The binding site on this Tsukamurella protein, an antitoxin Xre/MbcA/ParS-like toxin-binding domain-containing protein, posed a mixed chemical problem. Tryptophans and aliphatic side chains lay beside an aspartate and a loop of small polar residues, so a binder had to cover nonpolar surface without stranding polar groups. All structures and binding effects described here were computed, not measured in a laboratory.

Target sequence: MSDQQQADLDLVLARAAEIWAPAVIQDWLTGSNSYLGGARPIDVLRLRGPEEVLAALEAARAGVIG

Starting design, an 82-residue minibinder: MTKEEKAKIAIELIDELIEEIPDSEDFYEHKDEVIEAYNSDASGEDFDQLLRDIFFYLFSYEGEISEELRKLLYDAYEKIKN

The binder faced the target mainly through helix 3, flanked by helices 2 and 4. Each trial made replacements in the working design, the best binder up to that point, and was compared with it.

Trial 1 scored H30W+S60Y, and the predicted verdict was a large loss. Binder H30 in helix 2 had rested on target I65, while S60 in helix 3 only grazed target I19 and W20. The variant had no reliable pose, so crowding by the larger rings was only a possible explanation.

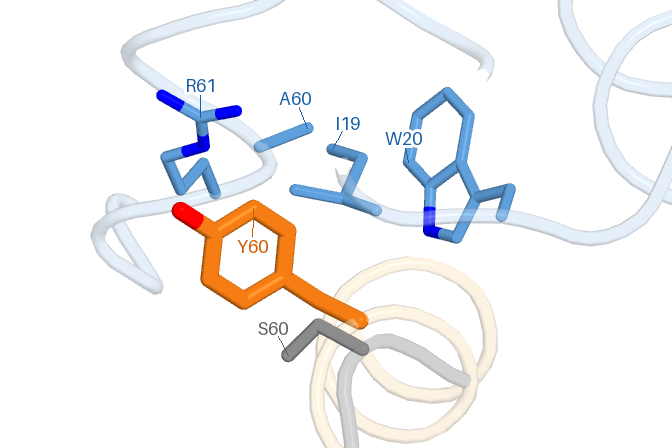
S60Y laid onto the earlier pose near target I19, W20, A60 and R61, with the old side chain gray, the new one orange and target residues blue. Dashes in these pictures mark polar contacts in a single prediction; the text follows the consensus of the predictions, so the two can differ.

After F56Y+Y57F+Y74K in trial 2, modelled binding moved sharply downward. In helix 3, Y56 kept the contacts with target W20, V24 and W28 and hydrogen-bonded to the D27 backbone, while F57 lost target R61. K74 in helix 4 left target V24. Binder R52 also lost its backbone hydrogen bonds to target D27 and S32, suggesting that the new hydroxyl competed with it.

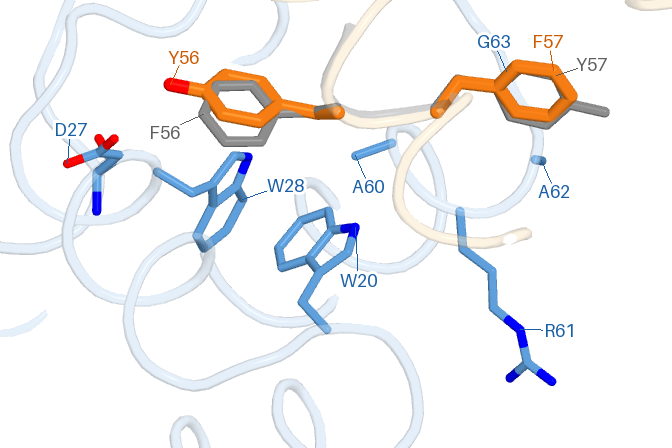
F56Y+Y57F with target W20, D27, W28, R61, A62 and G63.

The Q49N+S60V+Y74M variant of trial 3 was predicted to lose much affinity. Binder Q49 in helix 3 had hydrogen-bonded to target S32 and its backbone, which the shorter asparagine apparently could not reach well. M74 merely brushed target V24, and V60 added no firm contact.

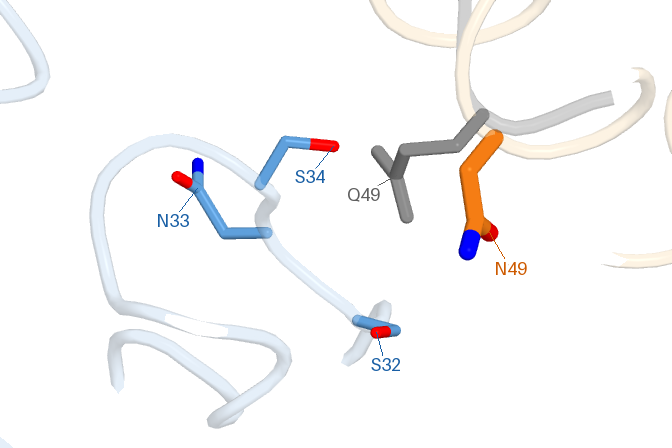
Q49N beside target S32, N33 and S34.

Trial 4 scored L50A+I54V, for a predicted loss. Both helix 3 residues had packed against target I65, but A50 lost steady contact and V54 scarcely reached it. Trimming them probably left this hydrophobic side chain less well covered.

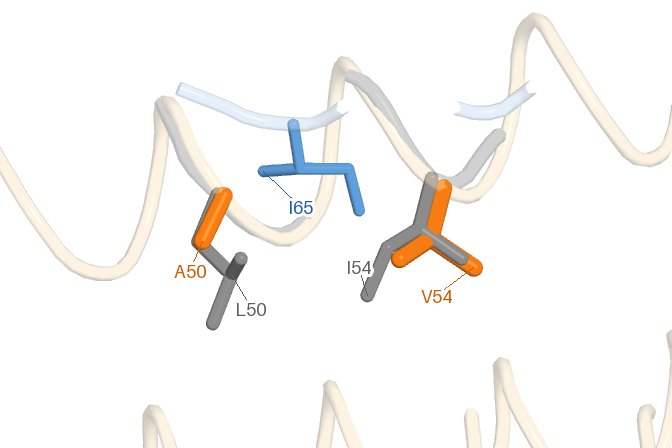
L50A+I54V around target I65.

With E33V+R52F+F59W in trial 5, computed binding fell steeply. Binder E33 in helix 2 had skimmed target I65, and F59 in helix 3 had covered target V24. Phenylalanine could not supply the hydrogen bonds of binder R52, but no dependable pose emerged to show which replacement mattered.

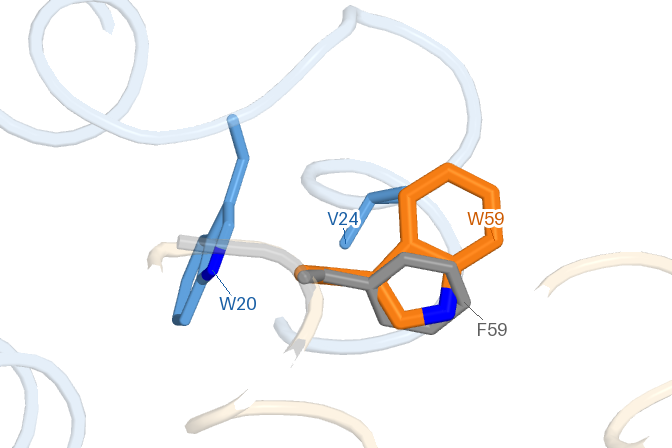
F59W laid onto the earlier pose near target W20 and V24.

The E4K+I21L variant of trial 6 was expected to gain affinity and became the working design. Neither position, in helix 1 and the following loop, touched the target steadily before or after, so the contacts did not explain the gain.

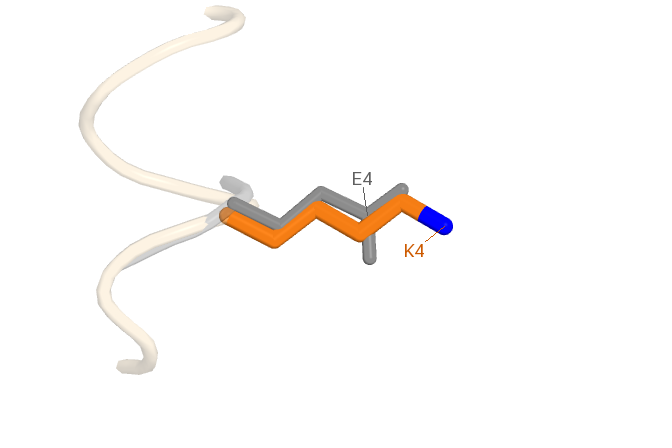
E4K, with no target residue close enough to draw.

For H30Q+R52H in trial 7, the modelled verdict was a loss. Q30 only brushed target G63 and I65, and binder D53 stopped packing on I65. H52 lost the hydrogen bonds to the target D27 and S32 backbone, probably because histidine lacks arginine's reach and array of donors.

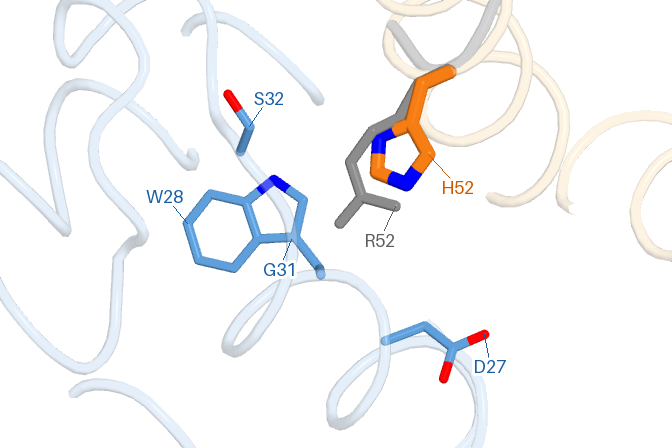
R52H with target D27, W28, G31 and S32.

Following F59L+R70E+I80V in trial 8, predicted binding dropped far, and the pose became uncertain. Only binder F59 had contacted the target, at V24. The helix 4 replacements reversed a charge and shortened a hydrophobic side chain, so they might have acted through the binder's own structure.

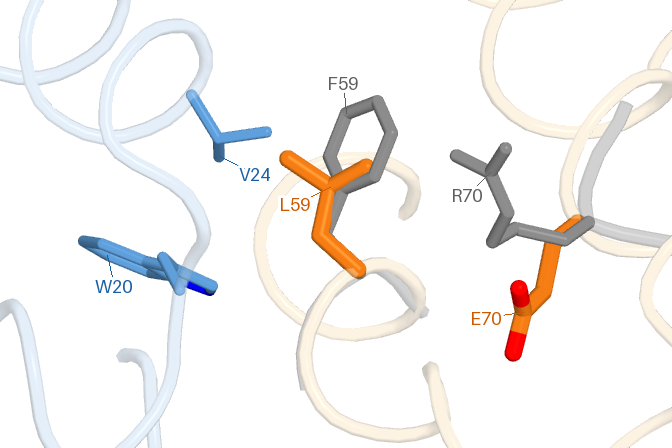
F59L+R70E laid onto the earlier pose near target W20 and V24.

In trial 9, the L50I+R52S+F56M variant was predicted to lose affinity. I50 grazed target I65, as L50 by then did, and the short S52 made no steady contact. M56 still lay against target W20, V24 and W28 but no longer against D27, suggesting that methionine only partly stood in for the ring.

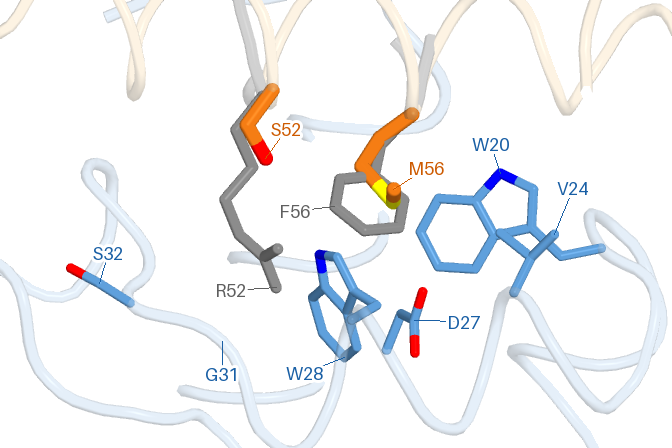
R52S+F56M with target W20, V24, D27, W28, G31 and S32.

Trial 10 scored E62Q+Y74L, and the computed verdict was a large loss. Binder position 62 in helix 3 skimmed target A21 with either side chain, whereas L74 lost tyrosine's packing on target V24. The tyrosine replacement was therefore the likelier cause, although it was not tested alone.

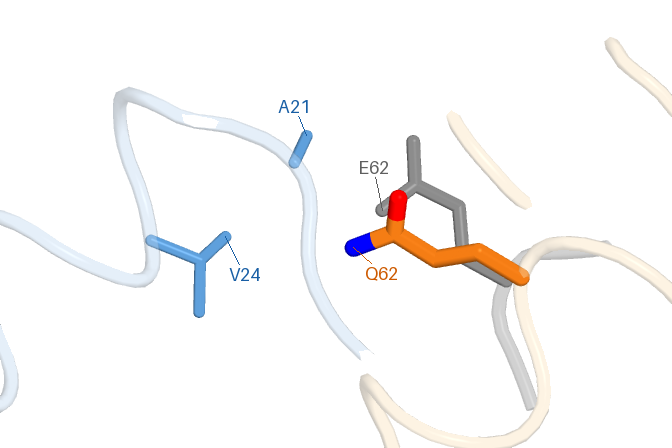
E62Q near target A21 and V24.

After L17M+D41G+F59L in trial 11, modelled binding moved upward, and all three were carried forward. L59 packed on target V24 as phenylalanine had, so an aliphatic side chain evidently sufficed and F59L alone was unlikely to explain trial 8. Binder positions 17 in helix 1 and 41 in a loop made no steady target contact, leaving the source of the gain unresolved.

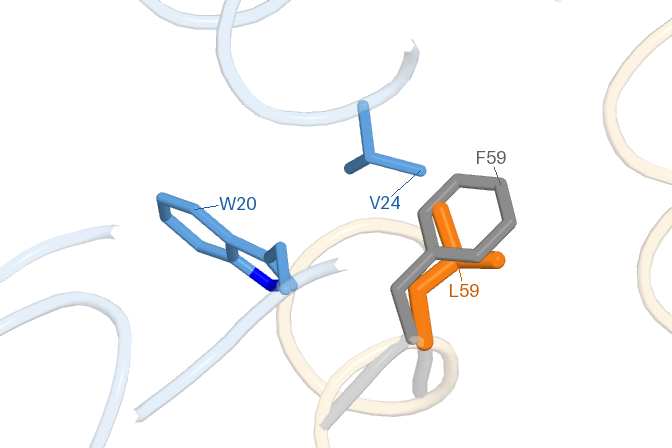
F59L beside target W20 and V24.

The L50N+L59Y+E62R variant of trial 12 was expected to lose a great deal of affinity, and it had no trustworthy pose. It brought polar groups to binder positions near target I65 and V24 and reversed a charge near target A21. Poor matching to these nonpolar residues was a plausible cause.

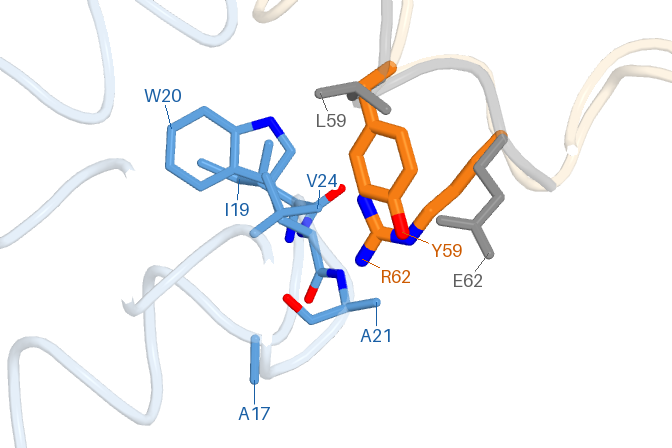
L59Y+E62R laid onto the earlier pose near target A17, I19, W20, A21 and V24.

Trial 13 scored E33I+Y57E+Y74N, for a large predicted loss. I33 gained packing on target I65, but E57 kept only G63 of the target R61–G63 stretch that tyrosine had covered, and N74 lost target V24. Removing both aromatic rings apparently outweighed the new contact.

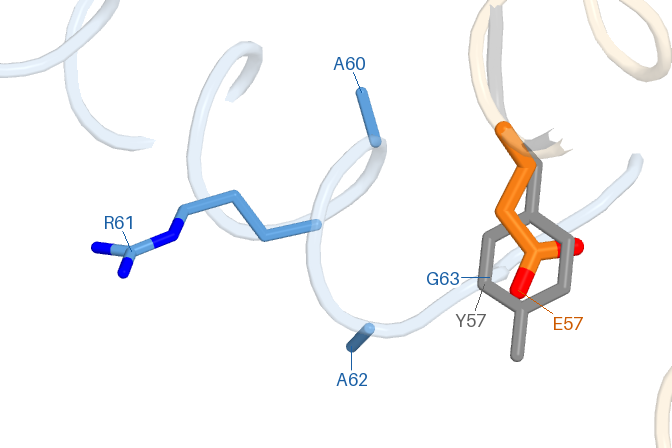
Y57E with target A60, R61, A62 and G63.

With R52D+Y57N in trial 14, computed binding moved far downward. N57 hydrogen-bonded to the backbone of target A60 and R61 but gave up packing on R61 and A62. D52 lost arginine's hydrogen bonds and put a negative charge near target backbone carbonyls and D27, a probable mismatch. Binder Q49 and Y77 also lost packing on target S32 and D27, respectively.

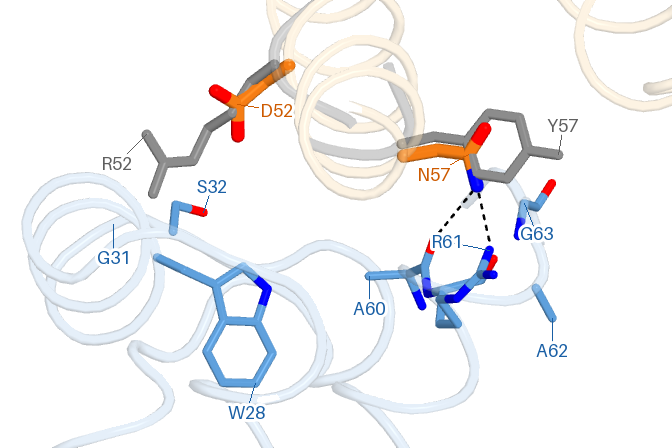
R52D+Y57N with target W28, G31, S32, A60, R61, A62 and G63.

The L13I+S24N+S40K variant of trial 15 was predicted to gain affinity and became the working design. These binder positions lay in helix 1, a loop and helix 2. None engaged the target before or after, so the interface offered no explanation.

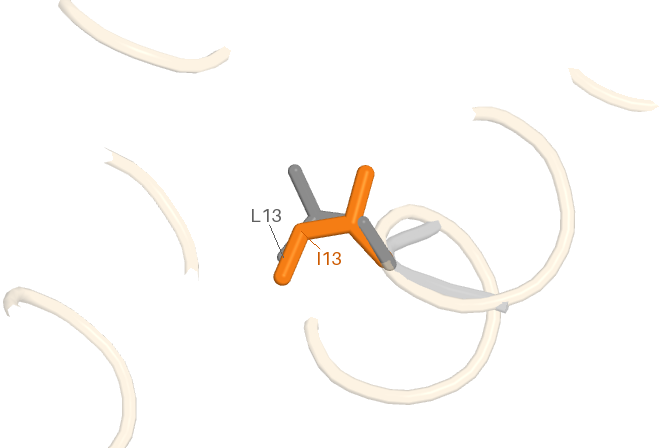
L13I, with no target residue within drawing range.

For E19K+G44S in trial 16, the modelled verdict was neutral, and the pair was not kept. Both binder positions, in helices 1 and 3, stayed clear of the target. Not every added positive charge, therefore, came with a predicted benefit.

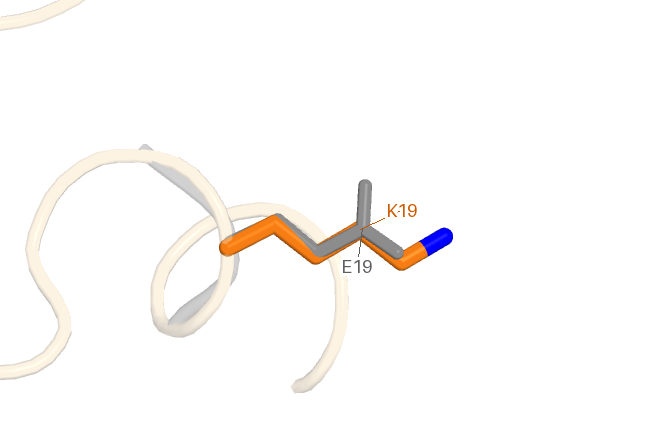
E19K, with no target residue near enough to show.

After Q49Y+D53A+F56W in trial 17, predicted binding fell sharply, with no credible pose. The replacements removed the amide that bonded to target S32 and the carboxylate that bonded to target S34, and enlarged the ring lying against target W20 and W28. Lost hydrogen bonds and crowding could each have contributed.

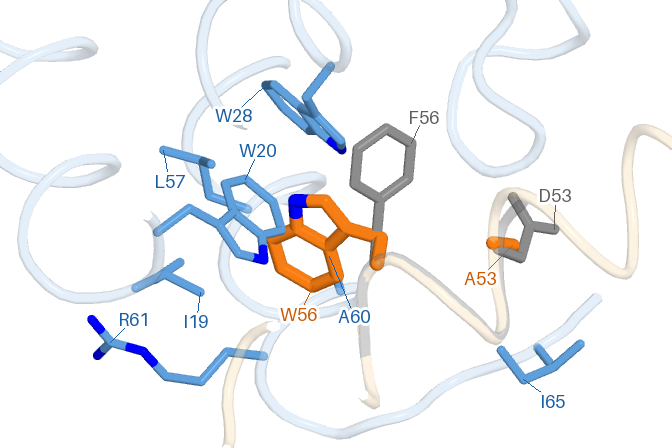
D53A+F56W laid onto the earlier pose near target I19, W20, W28, L57, A60, R61 and I65.

The T2S+E62V variant of trial 18 was expected to keep about the same affinity and was not adopted. Binder position 2, in the N-terminal loop, made no target contact, and V62 gave up a marginal one with target A21. Binder S60 gained packing on target I19 while Y74 lost it on target V24, so that contact alone might not account for the apparent value of Y74.

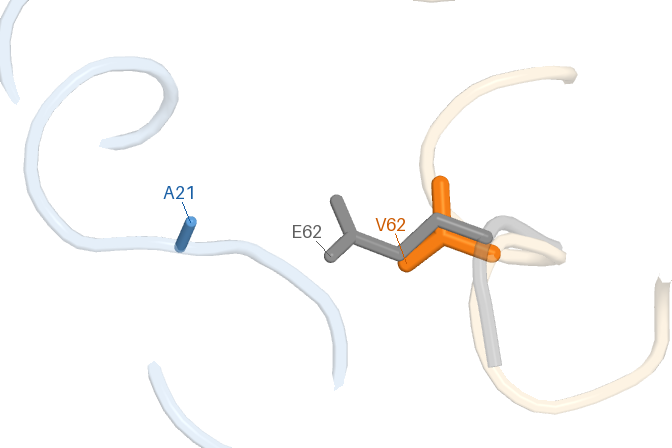
E62V near target A21.

The best design overall came from trial 15 and carried E4K+L13I+L17M+I21L+S24N+S40K+D41G+F59L. It was predicted to bind far better than the start, with a confidently modelled interface, although only F59L changed a contacting residue.

Final design: MTKKEKAKIAIEIIDEMIEELPDNEDFYEHKDEVIEAYNKGASGEDFDQLLRDIFFYLLSYEGEISEELRKLLYDAYEKIKN

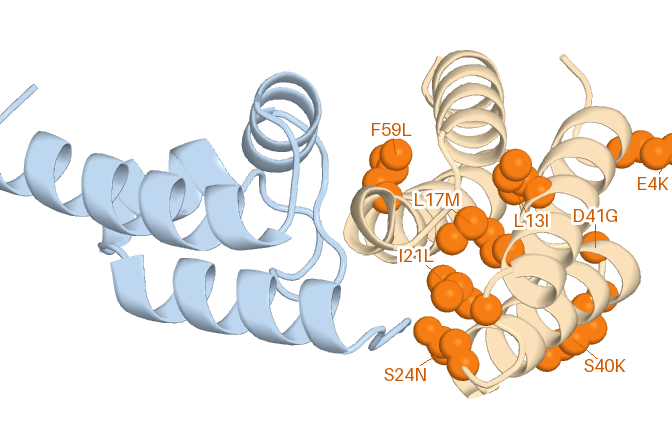
The final complex, with the target pale blue, the binder pale orange and side chains that differ from the start as orange spheres.

The predictions favored a nonpolar core on binder helix 3: F56 against target W20, V24, D27 and W28, Y57 across target R61–G63, and leucine or phenylalanine at 59 against target V24. Around it they favored well-placed polar groups, with R52 bonding to the target D27 and S32 backbone, Q49 to target S32 and D53 to target S34. Binder H30 and I54 covered target I65, with H30 also bonding to the G63 backbone in the final model. Binder Y77 and K81, never varied, met target D27 with a hydrogen bond and a salt bridge.

Because replacements always came in groups, the cautions remained inferences. The predictions disfavored every variant that replaced binder R52, F56, Y57 or Y74, as well as those that trimmed the side chains around target I65 or put tryptophan or tyrosine at binder position 59. The computed gains came from preserving the interface chemistry while changing residues mostly outside it.